Researcher: The target is amicyanin from Rhodanobacter: MKKTMTLPNIRRYGMSCMTACLWLLSATFSVQASTPTQGVDISKMAFRPGDMTVKPGTKVTWTNRDQIPHTVTSKDKGGVLTSQGLDTGDSYSYTFTQPGDYVYFCTVHPFMIGVVHVRK

The starting antibody Fv is: VH: QVQLVQSGGGLVQPGGSLRVSCAASGFTLDDYVMDWVRQAPGKGFEWVGRSISYLDESTTEYAASVRGRFTISRHTSEDLLYLELNTVKTEDTAVYFCARISFKNYGKDYPPNYSGIWGQGTMVTVSS VL: DIQMTQSPSSVSASVGDRVIITCRASQGIVYLLAWYQQKPGRAPRLLIYDASNLESGVPSRFSGRGSGTEFTLTINSLQPEDFATYYCQQYLRTPWTFGGGTKVEIK

Co-folded model of the target and the binder:
Amino acid sequence: MKKTMTLPNIRRYGMSCMTACLWLLSATFSVQASTPTQGVDISKMAFRPGDMTVKPGTKVTWTNRDQIPHTVTSKDKGGVLTSQGLDTGDSYSYTFTQPGDYVYFCTVHPFMIGVVHVRK
Amino acid sequence: QVQLVQSGGGLVQPGGSLRVSCAASGFTLDDYVMDWVRQAPGKGFEWVGRSISYLDESTTEYAASVRGRFTISRHTSEDLLYLELNTVKTEDTAVYFCARISFKNYGKDYPPNYSGIWGQGTMVTVSS
Amino acid sequence: DIQMTQSPSSVSASVGDRVIITCRASQGIVYLLAWYQQKPGRAPRLLIYDASNLESGVPSRFSGRGSGTEFTLTINSLQPEDFATYYCQQYLRTPWTFGGGTKVEIK
Repeated sequence: MKKTMTLPNIRRYGMSCMTACLWLLSATFSVQASTPTQGVDISKMAFRPGDMTVKPGTKVTWTNRDQIPHTVTSKDKGGVLTSQGLDTGDSYSYTFTQPGDYVYFCTVHPFMIGVVHVRK
Repeated sequence: QVQLVQSGGGLVQPGGSLRVSCAASGFTLDDYVMDWVRQAPGKGFEWVGRSISYLDESTTEYAASVRGRFTISRHTSEDLLYLELNTVKTEDTAVYFCARISFKNYGKDYPPNYSGIWGQGTMVTVSS
Repeated sequence: DIQMTQSPSSVSASVGDRVIITCRASQGIVYLLAWYQQKPGRAPRLLIYDASNLESGVPSRFSGRGSGTEFTLTINSLQPEDFATYYCQQYLRTPWTFGGGTKVEIK
């Protein structure tokens, strides 16, 4: 349903009684901000950046730039980050909606650690 | 019994070289990520470097204070880890510890990046 | 580099006392912090990992708290074997950095 708009009870001096009701009903687009996006490169055995802060609603995309496989996996069991193995050039994305601190690592190289801080 | 037994060390003049050794017992060294950590007399700890057995030696990590001067290597068939100290300075004087970090494949769980298994320490004194 | 600052540098205490040691990180490390005990001439002993989890074999009188930038180690009833130096360590990012230590001495 197009949200919009009612034509208004707006009066204008100088308009005849039938002047279009188009007048002040410009379609005010509430420009929905596009989904914010942020990138993380996986290169040289590290997440780059390894520490980032985003707002709720941000889509984060990890891209493997190394010639060996990596994963993006939540530290906490049952966590939201659960990538498959990422070969060179592969990507994994997740949209963060809940505030909090999200610690993750690579299951192939478990000392590779990253964190996403989700803050209003 | 899992343990790390260290040897080597001693007195060395500034600009000199020496090697400290770390022997794994009760486990296979090649299966683990290993660190060197040092403690200057009366001071806290400083991480020195990390050896990852299943990766190219070009990925061996070093603290900025020792990069280019120290080399970590392994003799994997003998379960030995080495730290070679070259071009040493007086600020390199410390007890050097090897530490076992994590199994190379810790399953799907997050492994420790801290250590419950340390060698006994080896004193290196840099003095003229 | 993430700097770790411990306080106090030393404390004199008696058996049975409650001792609190503080560690502060120069930037947020979430809960990625360990506590170690070290006696003279010995290797460190791991006590606490992930800020609050007791290592196997460590007595329950030891506890850890904190997240972000401020962390504490508490010894609830000091025992004779607890006179030692205590260190924190962060492991969010290399270089792995340690606090300067807190020496717990007999009064």

Modeller: All structures and binding effects discussed here are computed predictions, not measurements.

Researcher: Numbering each chain sequentially, the first step is VL Tyr31 to Arg. The tyrosine lies against target Lys75 and hydrogen-bonds to Asp76. Is the interaction likely to be reinforced?

Modeller: No, likely undermined severely. No reliable pose emerges. Arginine may suffer from bringing a positive charge beside target Lys75.

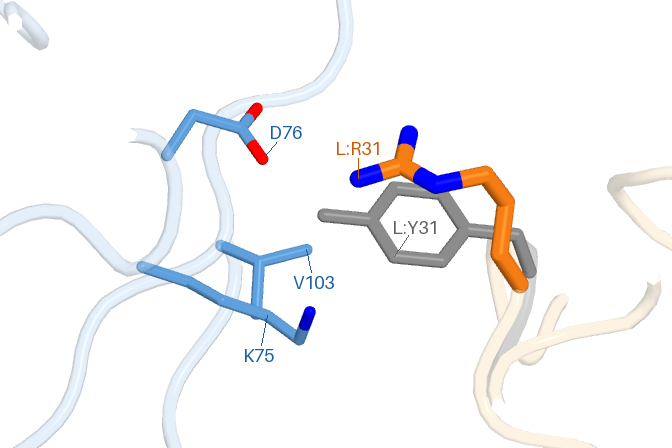
VL Tyr31 to Arg, overlaid on the parent's pose near target Lys75, Asp76 and Val103, with the old side chain gray, the new orange and target residues blue. Each close-up shows one of several predicted models, with close polar atoms joined by dashes; a bond that most other predictions lack is treated as absent in the text.

Researcher: VL Asp50 forms a salt bridge with target Lys75. How would you categorise Asp50 to Tyr?

Modeller: Strongly affinity-reducing, in the prediction. The binding geometry becomes uncertain, plausibly because a bulky, neutral ring cannot replace the charge pair.

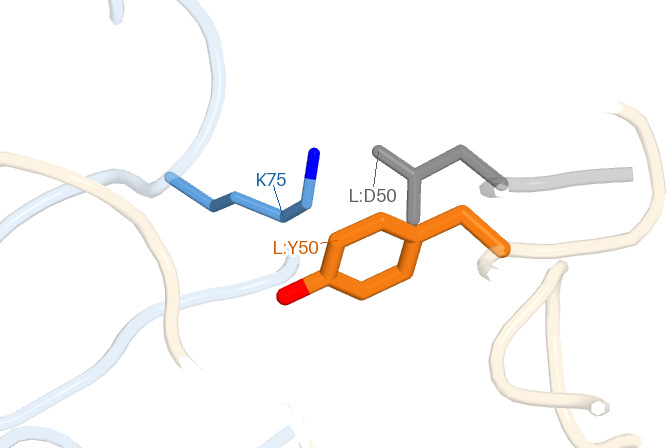
VL Asp50 to Tyr, with target Lys75.

Researcher: VH Asn113 touches target Phe111 and Ile113. Does Asn113 to Val raise, lower or preserve binding?

Modeller: It raises predicted binding, and this becomes the parent. Valine has no consistent target contact, but the pose shifts. VH Ile52 and Tyr54 reach target Met45, and VH Pro112 meets target Phe111, while VH Tyr110 leaves target Lys75, Phe105 and Ile113. The benefit may come from this rearranged hydrophobic packing.

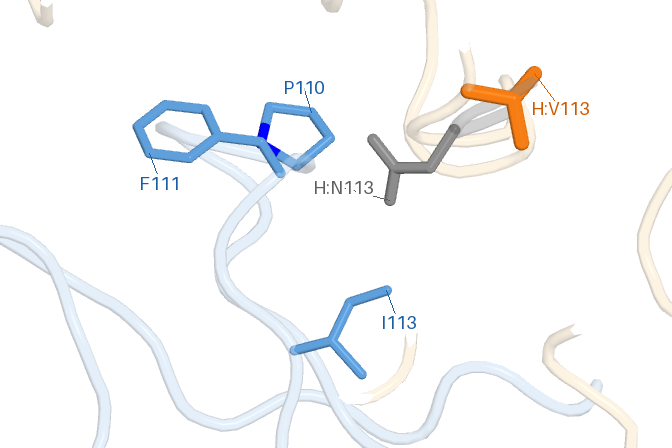
VH Asn113 to Val, with target Pro110, Phe111 and Ile113.

Researcher: VL Val30 sits against target Asp101, Val103 and Val115. Is Val30 to Ile likely to reinforce the interaction?

Modeller: No, it is predicted to undermine it badly. Isoleucine keeps both target valines but trades Asp101 for His117. VL Leu32 also loses target Val103, and VL Leu92 loses target Val115, suggesting that one extra carbon unsettles a close fit.

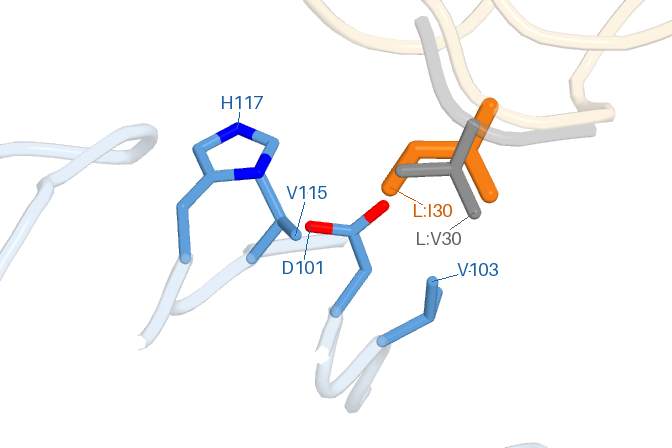
VL Val30 to Ile, with target Asp101, Val103, Val115 and His117.

Researcher: In this parent, VL Tyr31 touches target Lys75, Asp76 and Val103, hydrogen-bonding to Asp76. Categorise Tyr31 to Asn.

Modeller: Affinity-reducing, as modelled. Asparagine only grazes target Lys75, although VH Phe103 gains contact with target Phe111. The small amide seems too short to replace the ring's packing and hydrogen bond.

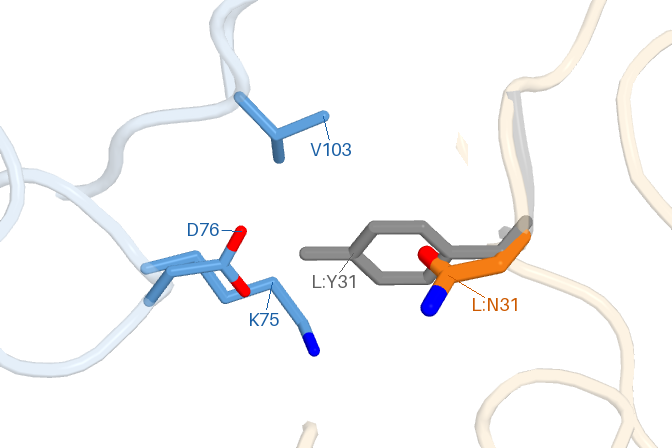
VL Tyr31 to Asn, with target Lys75, Asp76 and Val103.

Researcher: Next come VL Tyr31 to Trp and VL Leu32 to Asp together. The tyrosine has those same contacts, and the leucine touches target Lys75 and Val103. Is binding raised, lowered or preserved?

Modeller: Predicted binding is sharply lowered, with no dependable pose. Tryptophan lacks the hydroxyl, and aspartate puts a charge beside a hydrophobic valine. Either mutation could be responsible.

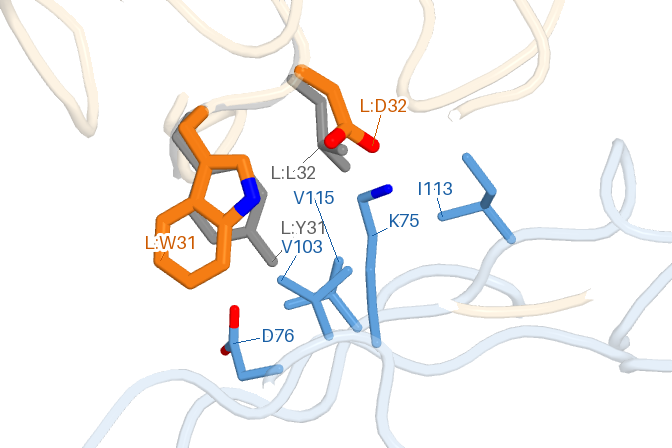
VL Tyr31 to Trp and Leu32 to Asp, overlaid on the parent's pose near target Lys75, Asp76 and Val103.

Researcher: VH Thr59 rests against target Lys44. Is Thr59 to Asn likely to reinforce the interaction?

Modeller: No, it is predicted to stay about the same, so the parent stands. Asparagine brushes target Lys44 and Met45, while VH Glu57 picks up target Ile68 and VH Tyr106 picks up target Phe105. These gains may offset the looser local contact.

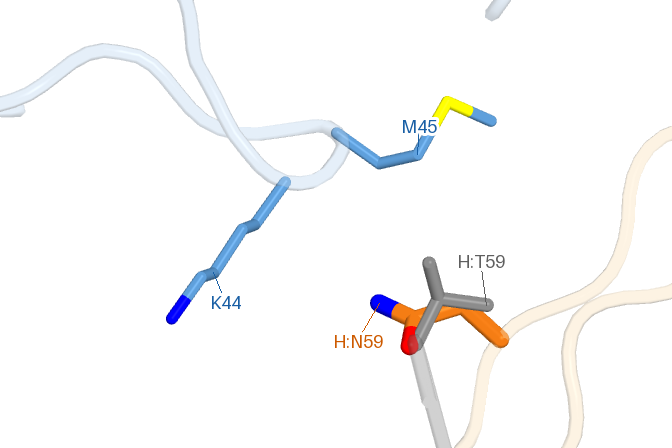
VH Thr59 to Asn, with the parent overlaid on the new pose near target Lys44 and Met45.

Researcher: Categorise the pair VH Glu57 to Leu and VH Phe103 to Ala. Neither original residue holds a consistent target contact.

Modeller: Affinity-enhancing by prediction, and both mutations are carried forward. Leucine settles against target Met45 and Ile68, alanine makes no lasting contact, and VL Leu92 gains target Asp51. A hydrocarbon plausibly suits methionine and isoleucine better than a carboxylate does, but the two mutations' contributions cannot be separated.

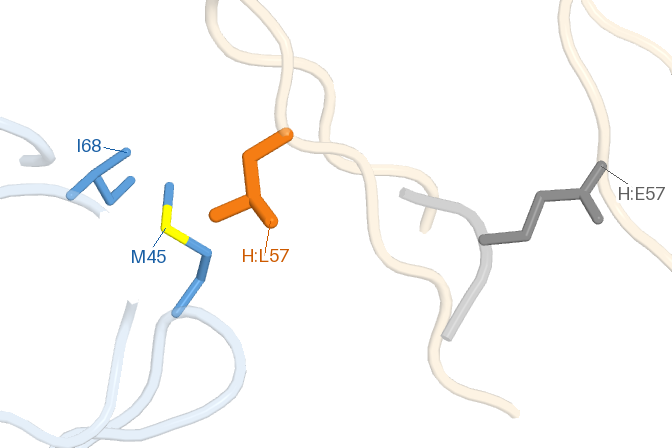
VH Glu57 to Leu, with target Met45 and Ile68.

Researcher: VL Leu32 now touches target Val103 and Ile113, and VL Asp50 still pairs with target Lys75. Do Leu32 to Arg and Asp50 to Glu together raise, lower or preserve binding?

Modeller: They greatly lower computed binding, leaving the pose unresolved. Arginine may fit poorly on hydrophobic residues, and glutamate's extra length may misplace the charge.

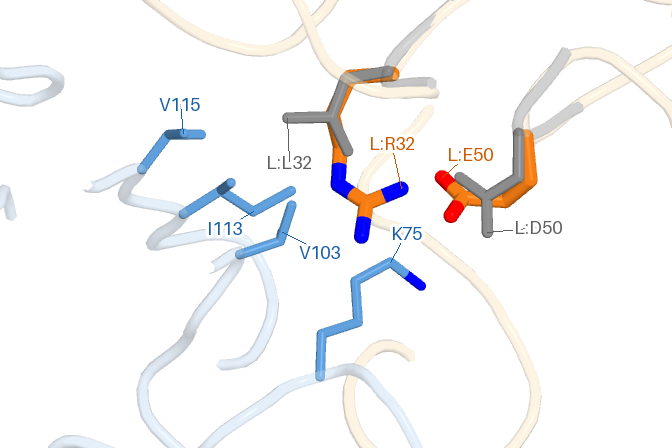
VL Leu32 to Arg and Asp50 to Glu, overlaid on the parent's pose near target Lys75, Val103 and Ile113.

Researcher: VL Val30 still contacts target Asp101, Val103 and Val115. Is Val30 to Gln likely to reinforce the interaction?

Modeller: No, a large loss is predicted, with no trustworthy pose. Polar glutamine and nonpolar isoleucine are both larger than valine, so limited room is a reasonable shared explanation.

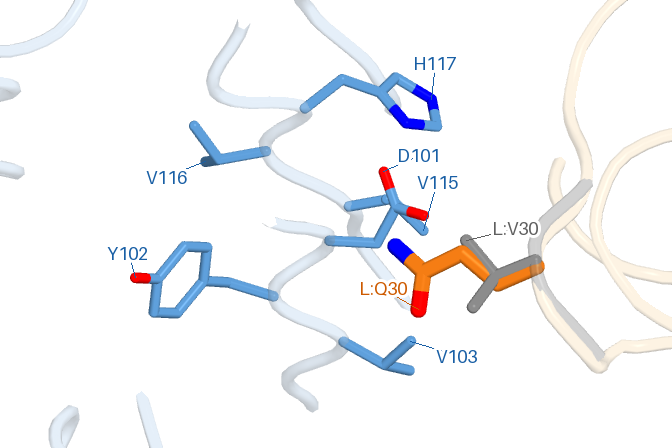
VL Val30 to Gln, overlaid on the parent's pose near target Asp101, Val103, Val115 and His117.

Researcher: Categorise VL Leu32 to Ile with VL Asp50 to Asn, again changing the residues that meet target Val103, Ile113 and Lys75.

Modeller: Predicted to be heavily affinity-reducing, and the Fv cannot be placed with confidence. Neutral asparagine cannot form the salt bridge, a likely cost, though isoleucine's different branching may also matter.

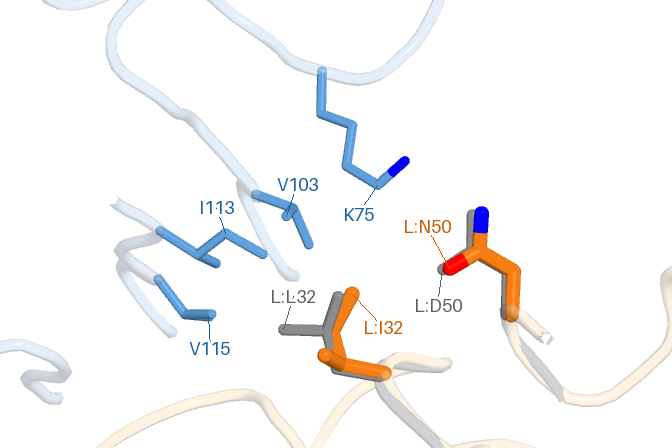
VL Leu32 to Ile and Asp50 to Asn, overlaid on the parent's pose near target Lys75, Val103 and Ile113.

Researcher: VH Val33, in CDR-H1, leans on target Phe111. Indicate whether Val33 to Pro raises, lowers or preserves binding.

Modeller: It raises modelled binding, giving a new parent. Proline touches the same phenylalanine, so contacts do not explain the gain. Its ring might stiffen the loop in a useful shape.

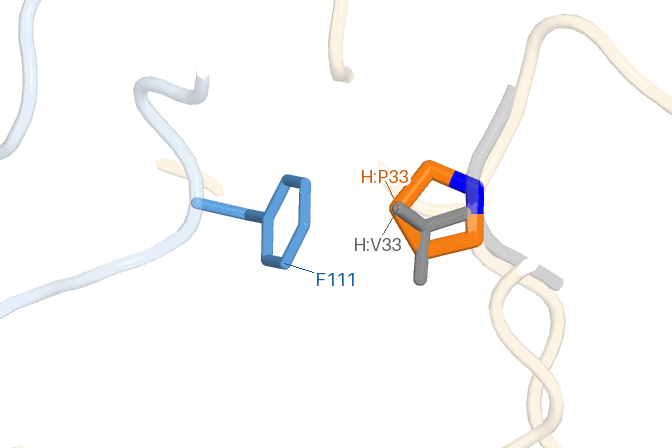
VH Val33 to Pro, with target Phe111.

Researcher: VH Tyr106, in CDR-H3, only skims target Pro110. Is Tyr106 to Leu likely to reinforce the interaction?

Modeller: No, it is expected to remain much as it is, and the mutation is not kept. Leucine sits more fully against target Pro110, but that contact apparently adds little.

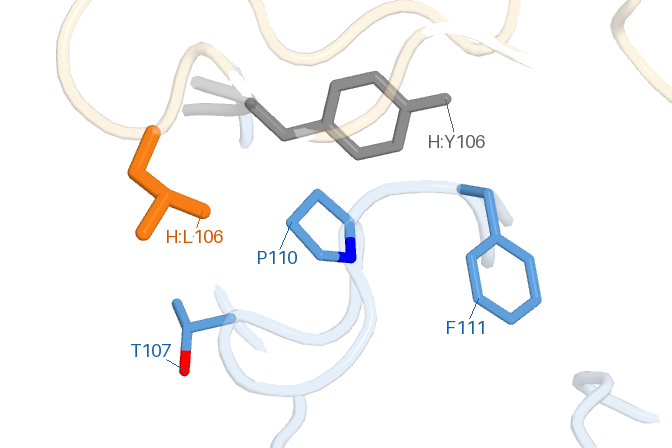
VH Tyr106 to Leu, with target Thr107, Pro110 and Phe111.

Researcher: Categorise VH Pro33 to Phe with VL Gly28 to Ala. The proline contacts target Phe111, and the glycine just reaches target His117.

Modeller: Markedly affinity-reducing, as computed. Phenylalanine contacts target His109 and Phe111, and alanine lightly touches target Asp51 and His117. VH Pro112 gains target Pro110 and VL Leu32 gains target Lys75, but VH Tyr54 loses target Met45, Ile68 and His109. The large ring may displace that tyrosine, although an effect of the alanine cannot be excluded.

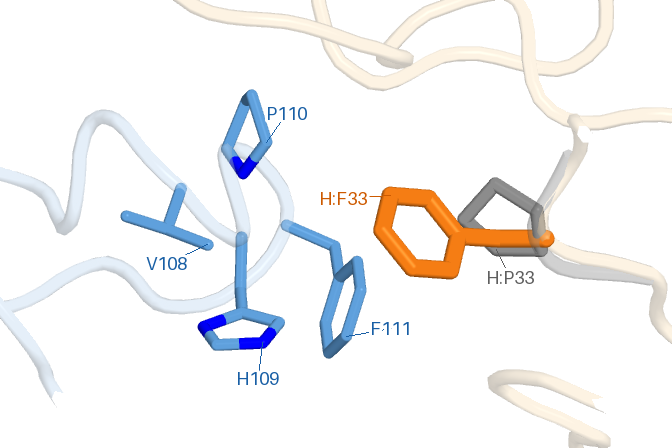
VH Pro33 to Phe, with the parent overlaid on the new pose near target Val108, His109, Pro110 and Phe111.

Researcher: Which design is best overall?

Modeller: The one carrying VH Val33 to Pro, Glu57 to Leu, Phe103 to Ala and Asn113 to Val. It is predicted to bind far better than the start, with a confidently modelled interface: VH: QVQLVQSGGGLVQPGGSLRVSCAASGFTLDDYPMDWVRQAPGKGFEWVGRSISYLDLSTTEYAASVRGRFTISRHTSEDLLYLELNTVKTEDTAVYFCARISAKNYGKDYPPVYSGIWGQGTMVTVSS VL: DIQMTQSPSSVSASVGDRVIITCRASQGIVYLLAWYQQKPGRAPRLLIYDASNLESGVPSRFSGRGSGTEFTLTINSLQPEDFATYYCQQYLRTPWTFGGGTKVEIK

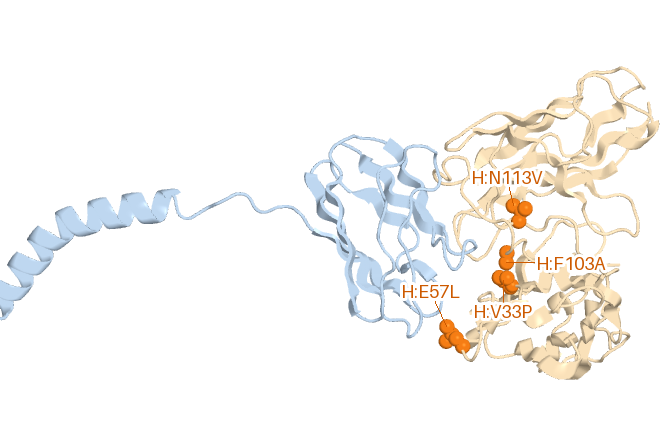
The final complex, with the target pale blue, the binder pale orange and side chains that differ from the start as orange spheres.

Researcher: What does this target want from a binder?

Modeller: On VL, the predictions favor keeping compact Val30 and hydrophobic Leu32 against the target strands bearing Val103, Ile113 and Val115. They also favor VL Tyr31 for its packing and hydrogen bond to target Asp76, and acidic VL Asp50 opposite target Lys75. VL Gln27 and Arg93 provide polar partners for target Asp51, though no step probes them.

On VH, they favor nonpolar and aromatic surfaces: Pro33, Ile52 and Pro112 around target Phe111, and Tyr54 and Leu57 over target Met45 and Ile68. Valine at VH 113 appears to help indirectly.

They argue against enlarging VL Val30, replacing VL Tyr31 or removing the charge of VL Asp50. Charge at VL 32 and bulk at VH 33 also look unfavorable, though that evidence comes only from paired mutations.